The starting design was an antibody Fv that sat against the bacterial sulfur carrier protein ThiS mainly through its heavy-chain loops.

Target sequence: MRVRYGQQEYEFAERMSVRKLLERLGVLPETVVVVRNEEIVTEDEMLDINDEVELIRVVSGGRAGV

Starting design: VH: QVQLQESGPGLVKPSETLSLTCTVSGGSVGIGISNWGWIRQPPGKGLEWIGSILNPSNINYNPSLKSRVTISVDTSKNQFSLKMNSMTAADTAVYYCARVRGRYRRYSGGRFNIWFEYWGQGTLVTVSS VL: QSALTQPPSVSGAPGQRVAISCTGSSANIGSGNDVHWYQQLPRTAPKLLIYGNSERASGVPDRFSGSQSGTSASLVITGLQPEDEADYFCQSYDDSLGRIVFGTGTKVTVL

Predicted structure:
């Protein structure tokens, strides 16, 4: 899977849950929205080796475009 | 299949606080990342978005309601809730809880597009003296 | 002064085609925000029909289709059935208002 987090990019050659990905990257779940192939996914959902994943930082008190 | 059920008072006096709870069954509210929302519908009228959760640290509210609305999650009870202060007759409506789904389109200006996949049955809240 | 305007009603005989417009602006549909559609049967909660402009929700028959062009969207029902008699709402996001917006609603009557 290819993972974008801000200006950082990562690659993983294995399947894992969203939770496991966040643990590996040291990213707190409450600080991001996780997007798999343009779809918002939750902590328990699985990420496959061909997935395009983006971690989008959220700010307290709102975000434009919900 | 996920099912949602609203619960709370059907009658609220003007200036009082509305408190509604949505109980989720056939699925989990979530451990950290949560995708839930509240919508209301005045009798015989259209739908109005109240607020949505995509993340516990980021809860988005309708700007016209934001000053008096709080949405929260209780994962231990598999529930999420709506609190609305300073109720008036204009707040009389059927209140729906919903499961939110969404997309992020990076190349379209980085936009979140959300929709309401599953809805509760709704609960009528009347604000009357 | 709704951000998304729909005709108040449309009608058709069983088996016919009806179309429901959702007219927006450059602040919502025209800025690239997706359109979603809901069916509301009498005295029931809304049910998702179409999301992401044109994708059918699980269990929705293929006689329901959605499209988007410019600042507007359309829901089309072909092979109209008596059970399709309901209210239909579009939904998008309005960048200027900073909120999710629903259309004014359309009552479909099956003659």
């Amino acid at each position: 899977m290819r993972v974008r987090y801000g200006q950082q990019e990562y690659e993983f050659a294995e399947r894992m849950s969203v939770r496991k990905l966040l643990e590996r990257l040291g990213v707190l779940p409450e600080t991001v929205v996780v997007v798999r192939n343009e779809e918002i996914v939750t902590e328990d959902e699985m990420l496959d080796i061909n997935d395009e994943v983006e971690l989008i930082r959220v700010v307290s008190g709102g975000r434009a475009g919900v | 299949q996920v099912q949602l059920q609203e619960s709370g008072p059907g009658l609220v006096k003007p200036s009082e606080t509305l408190s509604l709870t949505c109980t989720v069954s056939g699925g989990s509210v979530g451990i950290g990342i949560s995708n839930w929302g509240w919508i209301r519908q005045p009798p015989g009228k259209g739908l109005e978005w109240i607020g949505s959760i995509l993340n516990p640290s980021n809860i988005n509210y309708n700007p016209s309601l934001k000053s008096r609305v709080t949405i929260s999650v209780d994962t231990s009870k598999n529930q999420f809730s709506l609190k609305m202060n300073s109720m008036t007759a204009a707040d009389t409506a059927v209140y729906y809880c919903a499961r939110v789904r969404g997309r992020y389109r990076r190349y379209s200006g980085g936009r979140f597009n959300i929709w309401f996949e599953y809805w509760g049955q709704g609960t009528l809240v009347t604000v009357s003296s | 002064q709704s951000a998304l305007t729909q005709p108040p009603s449309v009608s058709g005989a069983p088996g016919q085609r009806v179309a429901i417009s959702c007219t927006g602006s450059s602040a919502n549909i025209g800025s690239g925000n997706d359109v979603h559609w809901y069916q509301q049967l009498p005295r029931t909660a809304p049910k998702l029909l179409i999301y992401g402009n044109s994708e059918r929700a699980s269990g929705v028959p293929d006689r329901f289709s959605g499209s988007q062009s410019g600042t507007s969207a359309s829901l089309v029902i072909t092979g109209l059935q008596p059970e399709d008699e309901a209210d239909y709402f579009c939904q998008s996001y309005d960048d200027s208002l900073g909120r999710i917006v629903f259309g004014t609603g359309t009552k479909v009557t099956v003659l």

All structures and binding effects here were computed rather than measured, and may be mistaken. Numbering is sequential along each chain, and binder residues are marked heavy or light.

CDR-H3 laid heavy Tyr104 and Phe112 across a hydrophobic patch formed by target Val33, Val35, Ile40 and Ile56, while its arginines paired with surrounding glutamates. CDR-H1 reached target Glu43, and CDR-H2 met the short helix at target Pro29 and Glu30. Both chains touched the target's C-terminal tail.

## Variant 1

With heavy Asn55→His/Asn58→Phe/Arg101→Lys, the design ranked far lower than the start. Heavy His55 kept a hydrogen bond to the backbone of target Glu30 but lost those to Pro29 and Val32. Heavy Phe58 traded hydrogen bonds for nonpolar packing, and heavy Lys101 gave up the salt bridge to target Glu39, which heavy Arg103 took over. Lost hydrogen bonding may explain the drop, though no single change could be blamed.

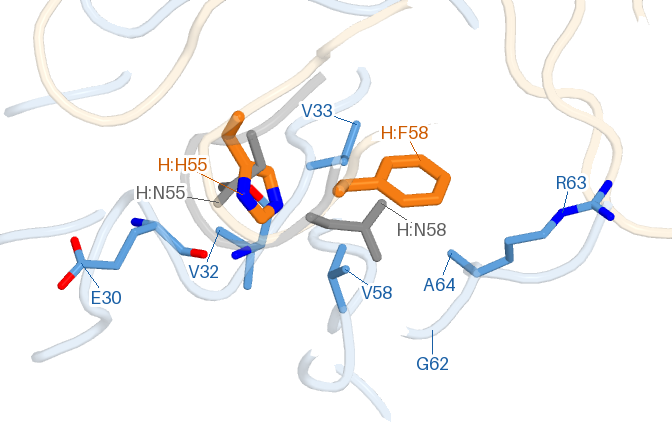
Heavy Asn55→His/Asn58→Phe near target Glu30, Val33 and Val58, with old side chains gray, new ones orange and target residues blue. In every panel, a dashed line is a polar contact in that particular model; the text follows the consensus of the predictions, so the two can differ.

## Variant 2

Heavy Asn33 replaced isoleucine (Ile33→Asn), and this variant ranked higher than the start, becoming the working design. Isoleucine had touched target Pro29, Val34, Thr42 and Glu43, whereas asparagine rested only against Thr42. Next door, the hydrogen bond from heavy Gly32 to target Glu43 now joined the two backbones. The smaller, polar residue may have let CDR-H1 settle more comfortably.

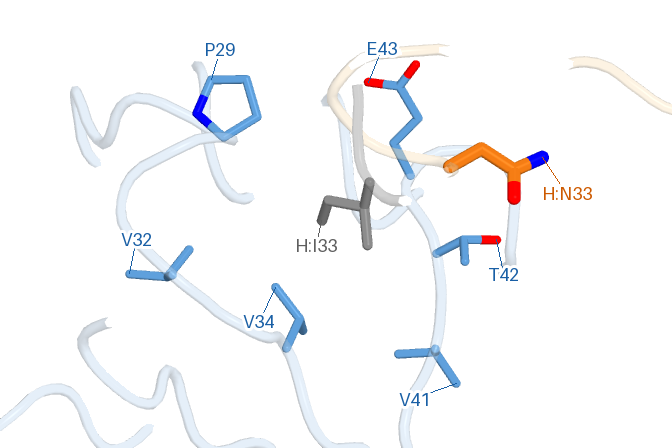
Heavy Ile33→Asn near target Pro29, Val34, Thr42 and Glu43.

## Variant 3

Heavy Leu54→Asp ranked far worse than the working design. The CDR-H2 leucine had lain against target Ile40, and with aspartate no reliable binding arrangement emerged. Burying a charge against a hydrocarbon side chain was probably too costly.

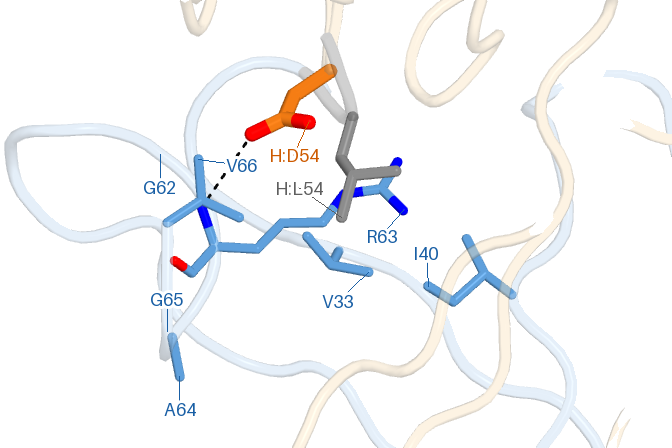
Heavy Leu54→Asp near target Val33, Ile40 and Val66.

## Variant 4

The change heavy Asn55→Ser was expected to give a weaker binder. Asparagine had hydrogen-bonded to the backbone of target Pro29 and Val32 and nestled against Glu30 and Val58. Serine only grazed target Thr42, and heavy Gly32 lost its bond to target Glu43. Since histidine had also lost the Pro29 and Val32 bonds, asparagine's reach and amide geometry seemed to suit this site.

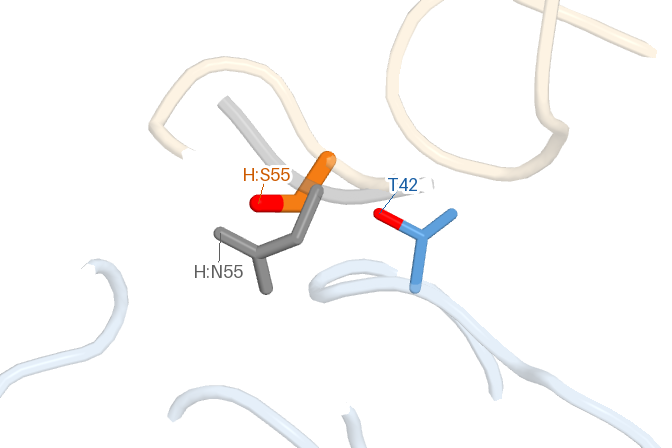
Heavy Asn55→Ser near target Thr42, with the old binder laid onto the new pose.

## Variant 5

Heavy Phe112→Asn ranked far lower. The CDR-H3 ring had covered target Val33, Ile40, Ile56 and Val66, and without it the binder could not be placed with confidence. A small polar amide was presumably a poor cover for so broad a nonpolar surface.

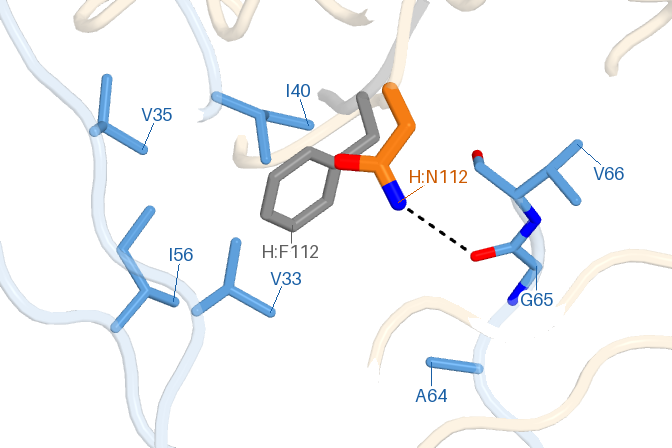
Heavy Phe112→Asn among target Val33, Ile40, Ile56 and Val66.

## Variant 6

After heavy Asn60→His, the ranking was essentially unchanged, and the change was not kept. This CDR-H2 position shifted its contact from target Val66 to Gly65, apparently an even exchange along the tail.

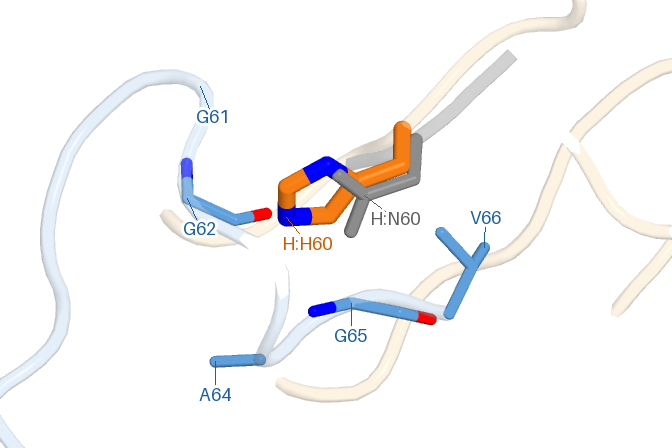
Heavy Asn60→His beside target Gly65 and Val66.

## Variant 7

Heavy Gly30→Ser ranked better and joined the working design. Glycine had made no lasting contact, while serine hydrogen-bonded to target Glu43. A hydroxyl is a good partner for glutamate, and it probably reinforced the hold CDR-H1 already had there through heavy Gly32.

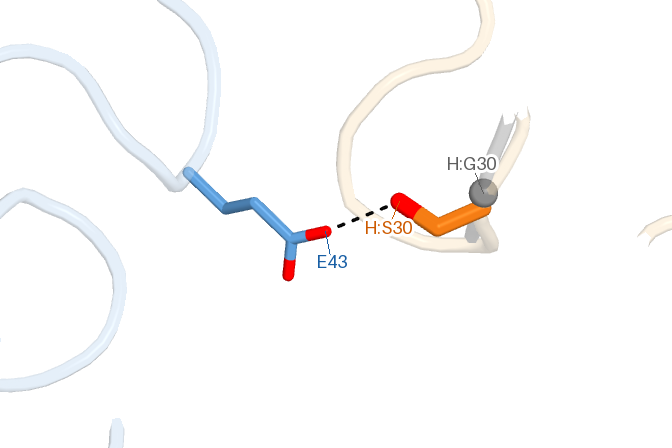
Heavy Gly30→Ser beside target Glu43.

## Variant 8

With heavy Asn35→Ile, the design ranked lower. Asparagine had only brushed target Ile40 and Thr42, whereas isoleucine pressed against Ile40, and some packing appeared elsewhere. However, heavy Ser30 lost target Glu43, and heavy Ile31 lost its contacts with target Pro29 and Glu30. The branched side chain may have displaced the rest of CDR-H1.

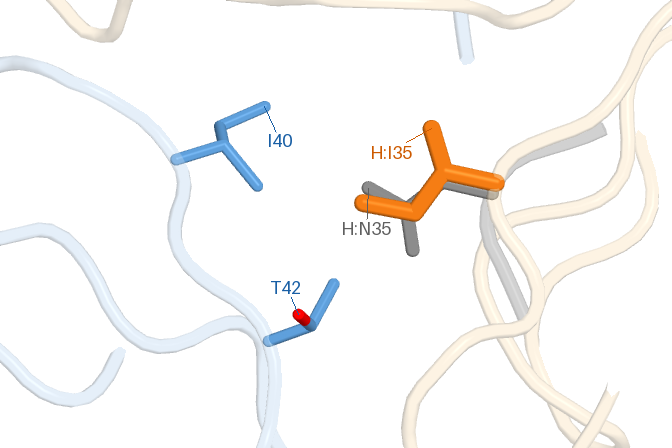
Heavy Asn35→Ile near target Ile40 and Thr42.

## Variant 9

Light Ile100→Pro ranked worse. In the working design this CDR-L3 isoleucine had no persistent contact. Proline touched target Val66, but the bond from heavy Ser30 to target Glu43 disappeared. The local contacts did not explain the result, although proline's rigid backbone could have altered how the binder sat.

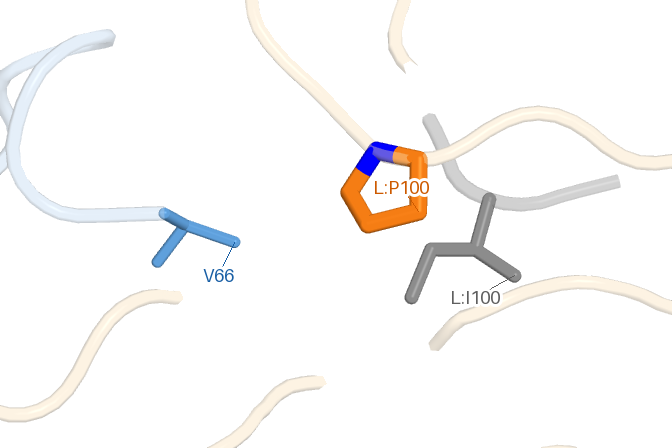
Light Ile100→Pro beside target Val66.

## Variant 10

Combining heavy Ile31→Ser/Ser57→Gly with light Ser31→Ala was expected to make a far weaker binder. Heavy Ser31 left target Pro29 and Glu30 and merely skimmed Thr42, while heavy Gly57 lost hydrogen bonds to the backbone of target Glu30 and Ser60. Light position 31 stayed out of contact. Despite some new packing on the tail, CDR-H1 released target Glu43, and heavy Leu54 moved from target Ile40 to Val33. Together the changes seemed to loosen both CDR-H1 and CDR-H2.

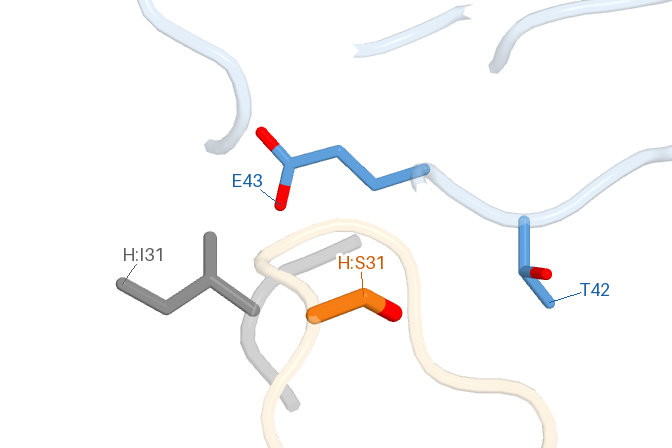
Heavy Ile31→Ser near target Thr42 and Glu43, with the old binder laid onto the new pose.

## Variant 11

Heavy Asn58→Gly/Phe112→Val with light Tyr93→Asn ranked far lower. Heavy Gly58 no longer reached target Val58, light Asn93 lost target Val66, and heavy Val112 retained only target Ile40 and Val66. The binder shifted, shedding CDR-H1 contacts as well. Shrinking these side chains together probably removed too much packing.

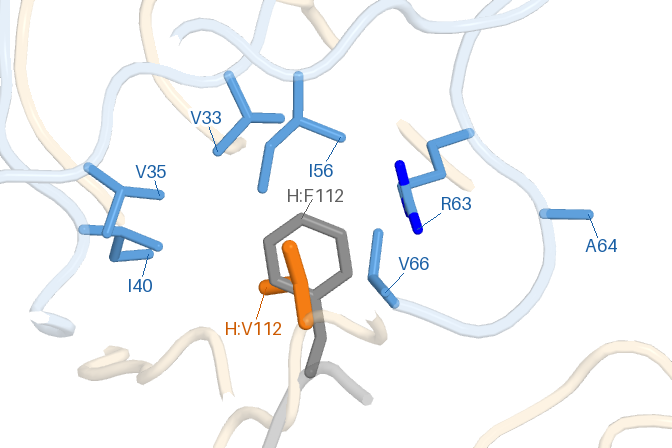
Heavy Phe112→Val among target Val33, Ile40, Ile56 and Val66.

## Variant 12

The variant carrying heavy Gly32→Lys/Gly102→Tyr and light Tyr93→Gly ranked far worse. Heavy Gly32 and Gly102 had bonded backbone to backbone with target Glu43 and Ile40, respectively, and light Tyr93 had touched target Val66. The new complex was too uncertain to read. Large side chains may have blocked the close approach that glycine allowed, but their effect could not be separated from the loss of the light-chain ring.

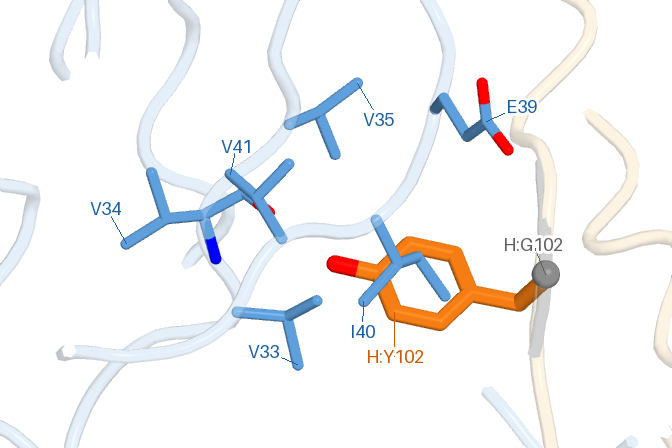
Heavy Gly102→Tyr near target Glu39, Ile40 and Val41, with the variant laid onto the earlier design's pose.

## Variant 13

Heavy Gly102→His/Tyr104→Ile/Arg106→His, all in CDR-H3, ranked far lower. The original residues had paired with the backbone of target Ile40 and Glu38, covered Val35 and Ile56, and formed a salt bridge with Glu54. No dependable structure of the complex resulted. Any relief from removing the positive charge near target Arg4 was probably outweighed by disrupting this stretch.

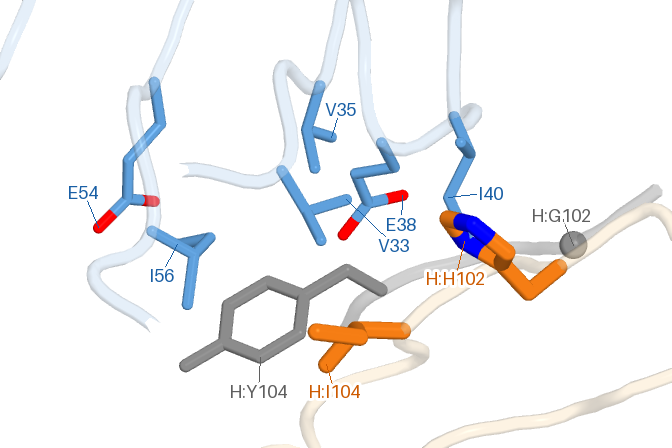
Heavy Gly102→His/Tyr104→Ile near target Val35, Glu38, Ile40 and Ile56, with the variant laid onto the earlier design's pose.

## Variant 14

With heavy Asn35→Gly, the design was expected to be a much weaker binder. The faint contacts with target Ile40 and Thr42 vanished, and heavy Ser30 and Ile31 again lost their partners. Because isoleucine and glycine caused the same losses, asparagine probably mattered for supporting the shape of CDR-H1.

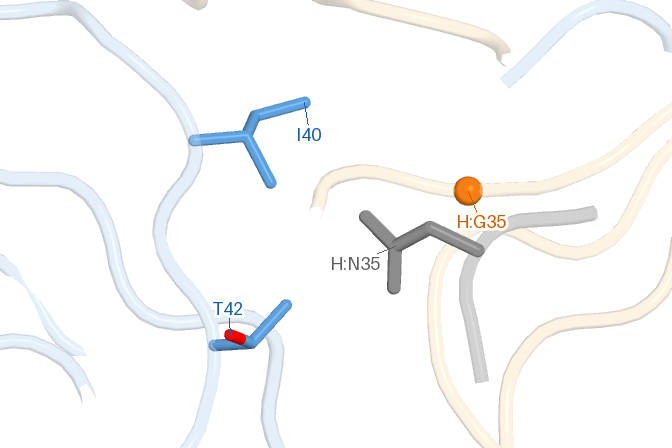
Heavy Asn35→Gly near target Ile40 and Thr42.

## Variant 15

Heavy Asn60→Trp/Tyr104→Lys/Phe112→Trp ranked far worse. Heavy Trp60 exchanged packing on target Gly65 for a glancing contact with Ala64. Heavy Lys104 kept target Glu38 and Ile56 but lost Val35, which heavy Trp112 picked up while leaving target Ala64 and Val66. The salt bridge from heavy Arg106 to target Glu54 also broke. Added bulk, a charge beside the hydrophobic patch, or both may have been responsible.

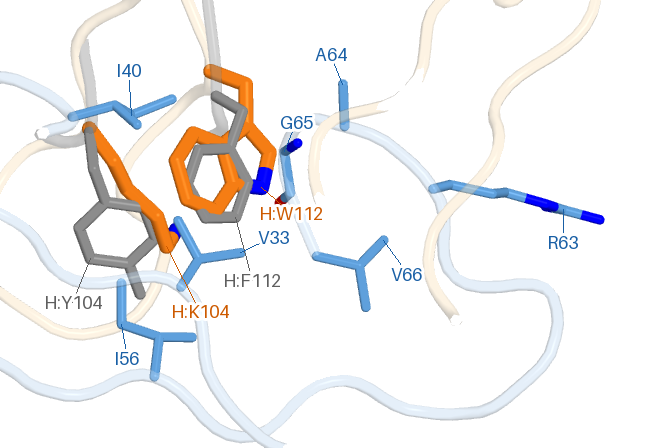
Heavy Tyr104→Lys/Phe112→Trp near target Val33, Ile40 and Ile56.

## Variant 16

Heavy Arg111→Lys/Phe112→Tyr with light Gly98→Gln ranked higher, and all three changes were kept. Heavy Tyr112 held an aromatic ring against target Val33, Ile40 and Val66, though it no longer touched Ile56 or Ala64. The other two positions made no stable contact before or after. The contacts did not account for the gain, and no one change could be credited.

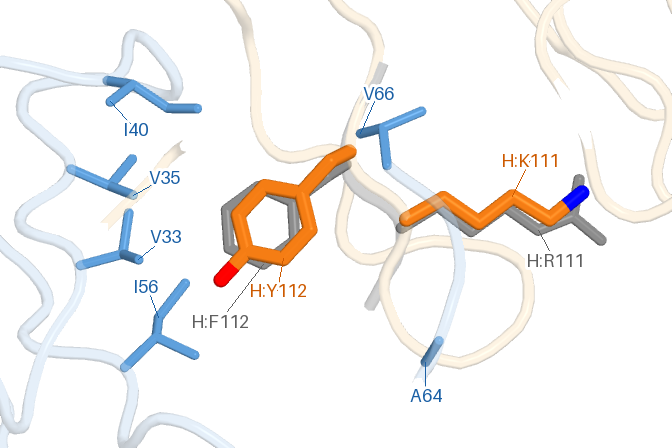
Heavy Arg111→Lys/Phe112→Tyr with target Val33, Ile40, Ile56 and Val66.

## The final design

Variant 16 was the best overall and ranked far higher than the start. It carried heavy Gly30→Ser/Ile33→Asn/Arg111→Lys/Phe112→Tyr and light Gly98→Gln, and its interface was predicted with confidence.

Final design: VH: QVQLQESGPGLVKPSETLSLTCTVSGGSVSIGNSNWGWIRQPPGKGLEWIGSILNPSNINYNPSLKSRVTISVDTSKNQFSLKMNSMTAADTAVYYCARVRGRYRRYSGGKYNIWFEYWGQGTLVTVSS VL: QSALTQPPSVSGAPGQRVAISCTGSSANIGSGNDVHWYQQLPRTAPKLLIYGNSERASGVPDRFSGSQSGTSASLVITGLQPEDEADYFCQSYDDSLQRIVFGTGTKVTVL

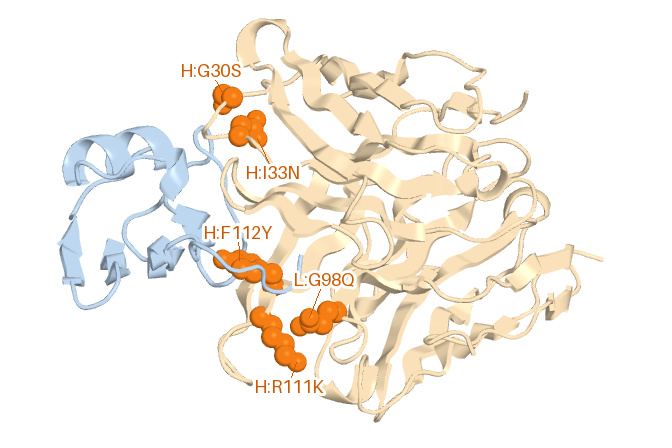
The whole final complex, with the target pale blue, the binder pale orange and side chains that differ from the start as orange spheres.

## What ThiS wants from a binder

The predictions favored nonpolar cover for the patch around target Val33 and Ile40, with leucine at heavy 54 and phenylalanine or tyrosine at heavy 112. At the edges they favored small polar side chains: serine at heavy 30 for target Glu43, asparagine at heavy 33 beside target Thr42, asparagine at heavy 55 for the target backbone, and asparagine at heavy 35, apparently as loop support.

The best designs also retained backbone pairing through heavy Gly32, Gly102 and Tyr104, packing by heavy Ile31, and CDR-H3 arginines facing target Glu38, Glu39 and Glu54, although none of these was tested alone. The predictions argued against charged or small polar residues on the hydrophobic patch and, less certainly, against bulk at those glycines. They also disfavored gaining a local contact at the expense of CDR-H1's hold on target Glu43.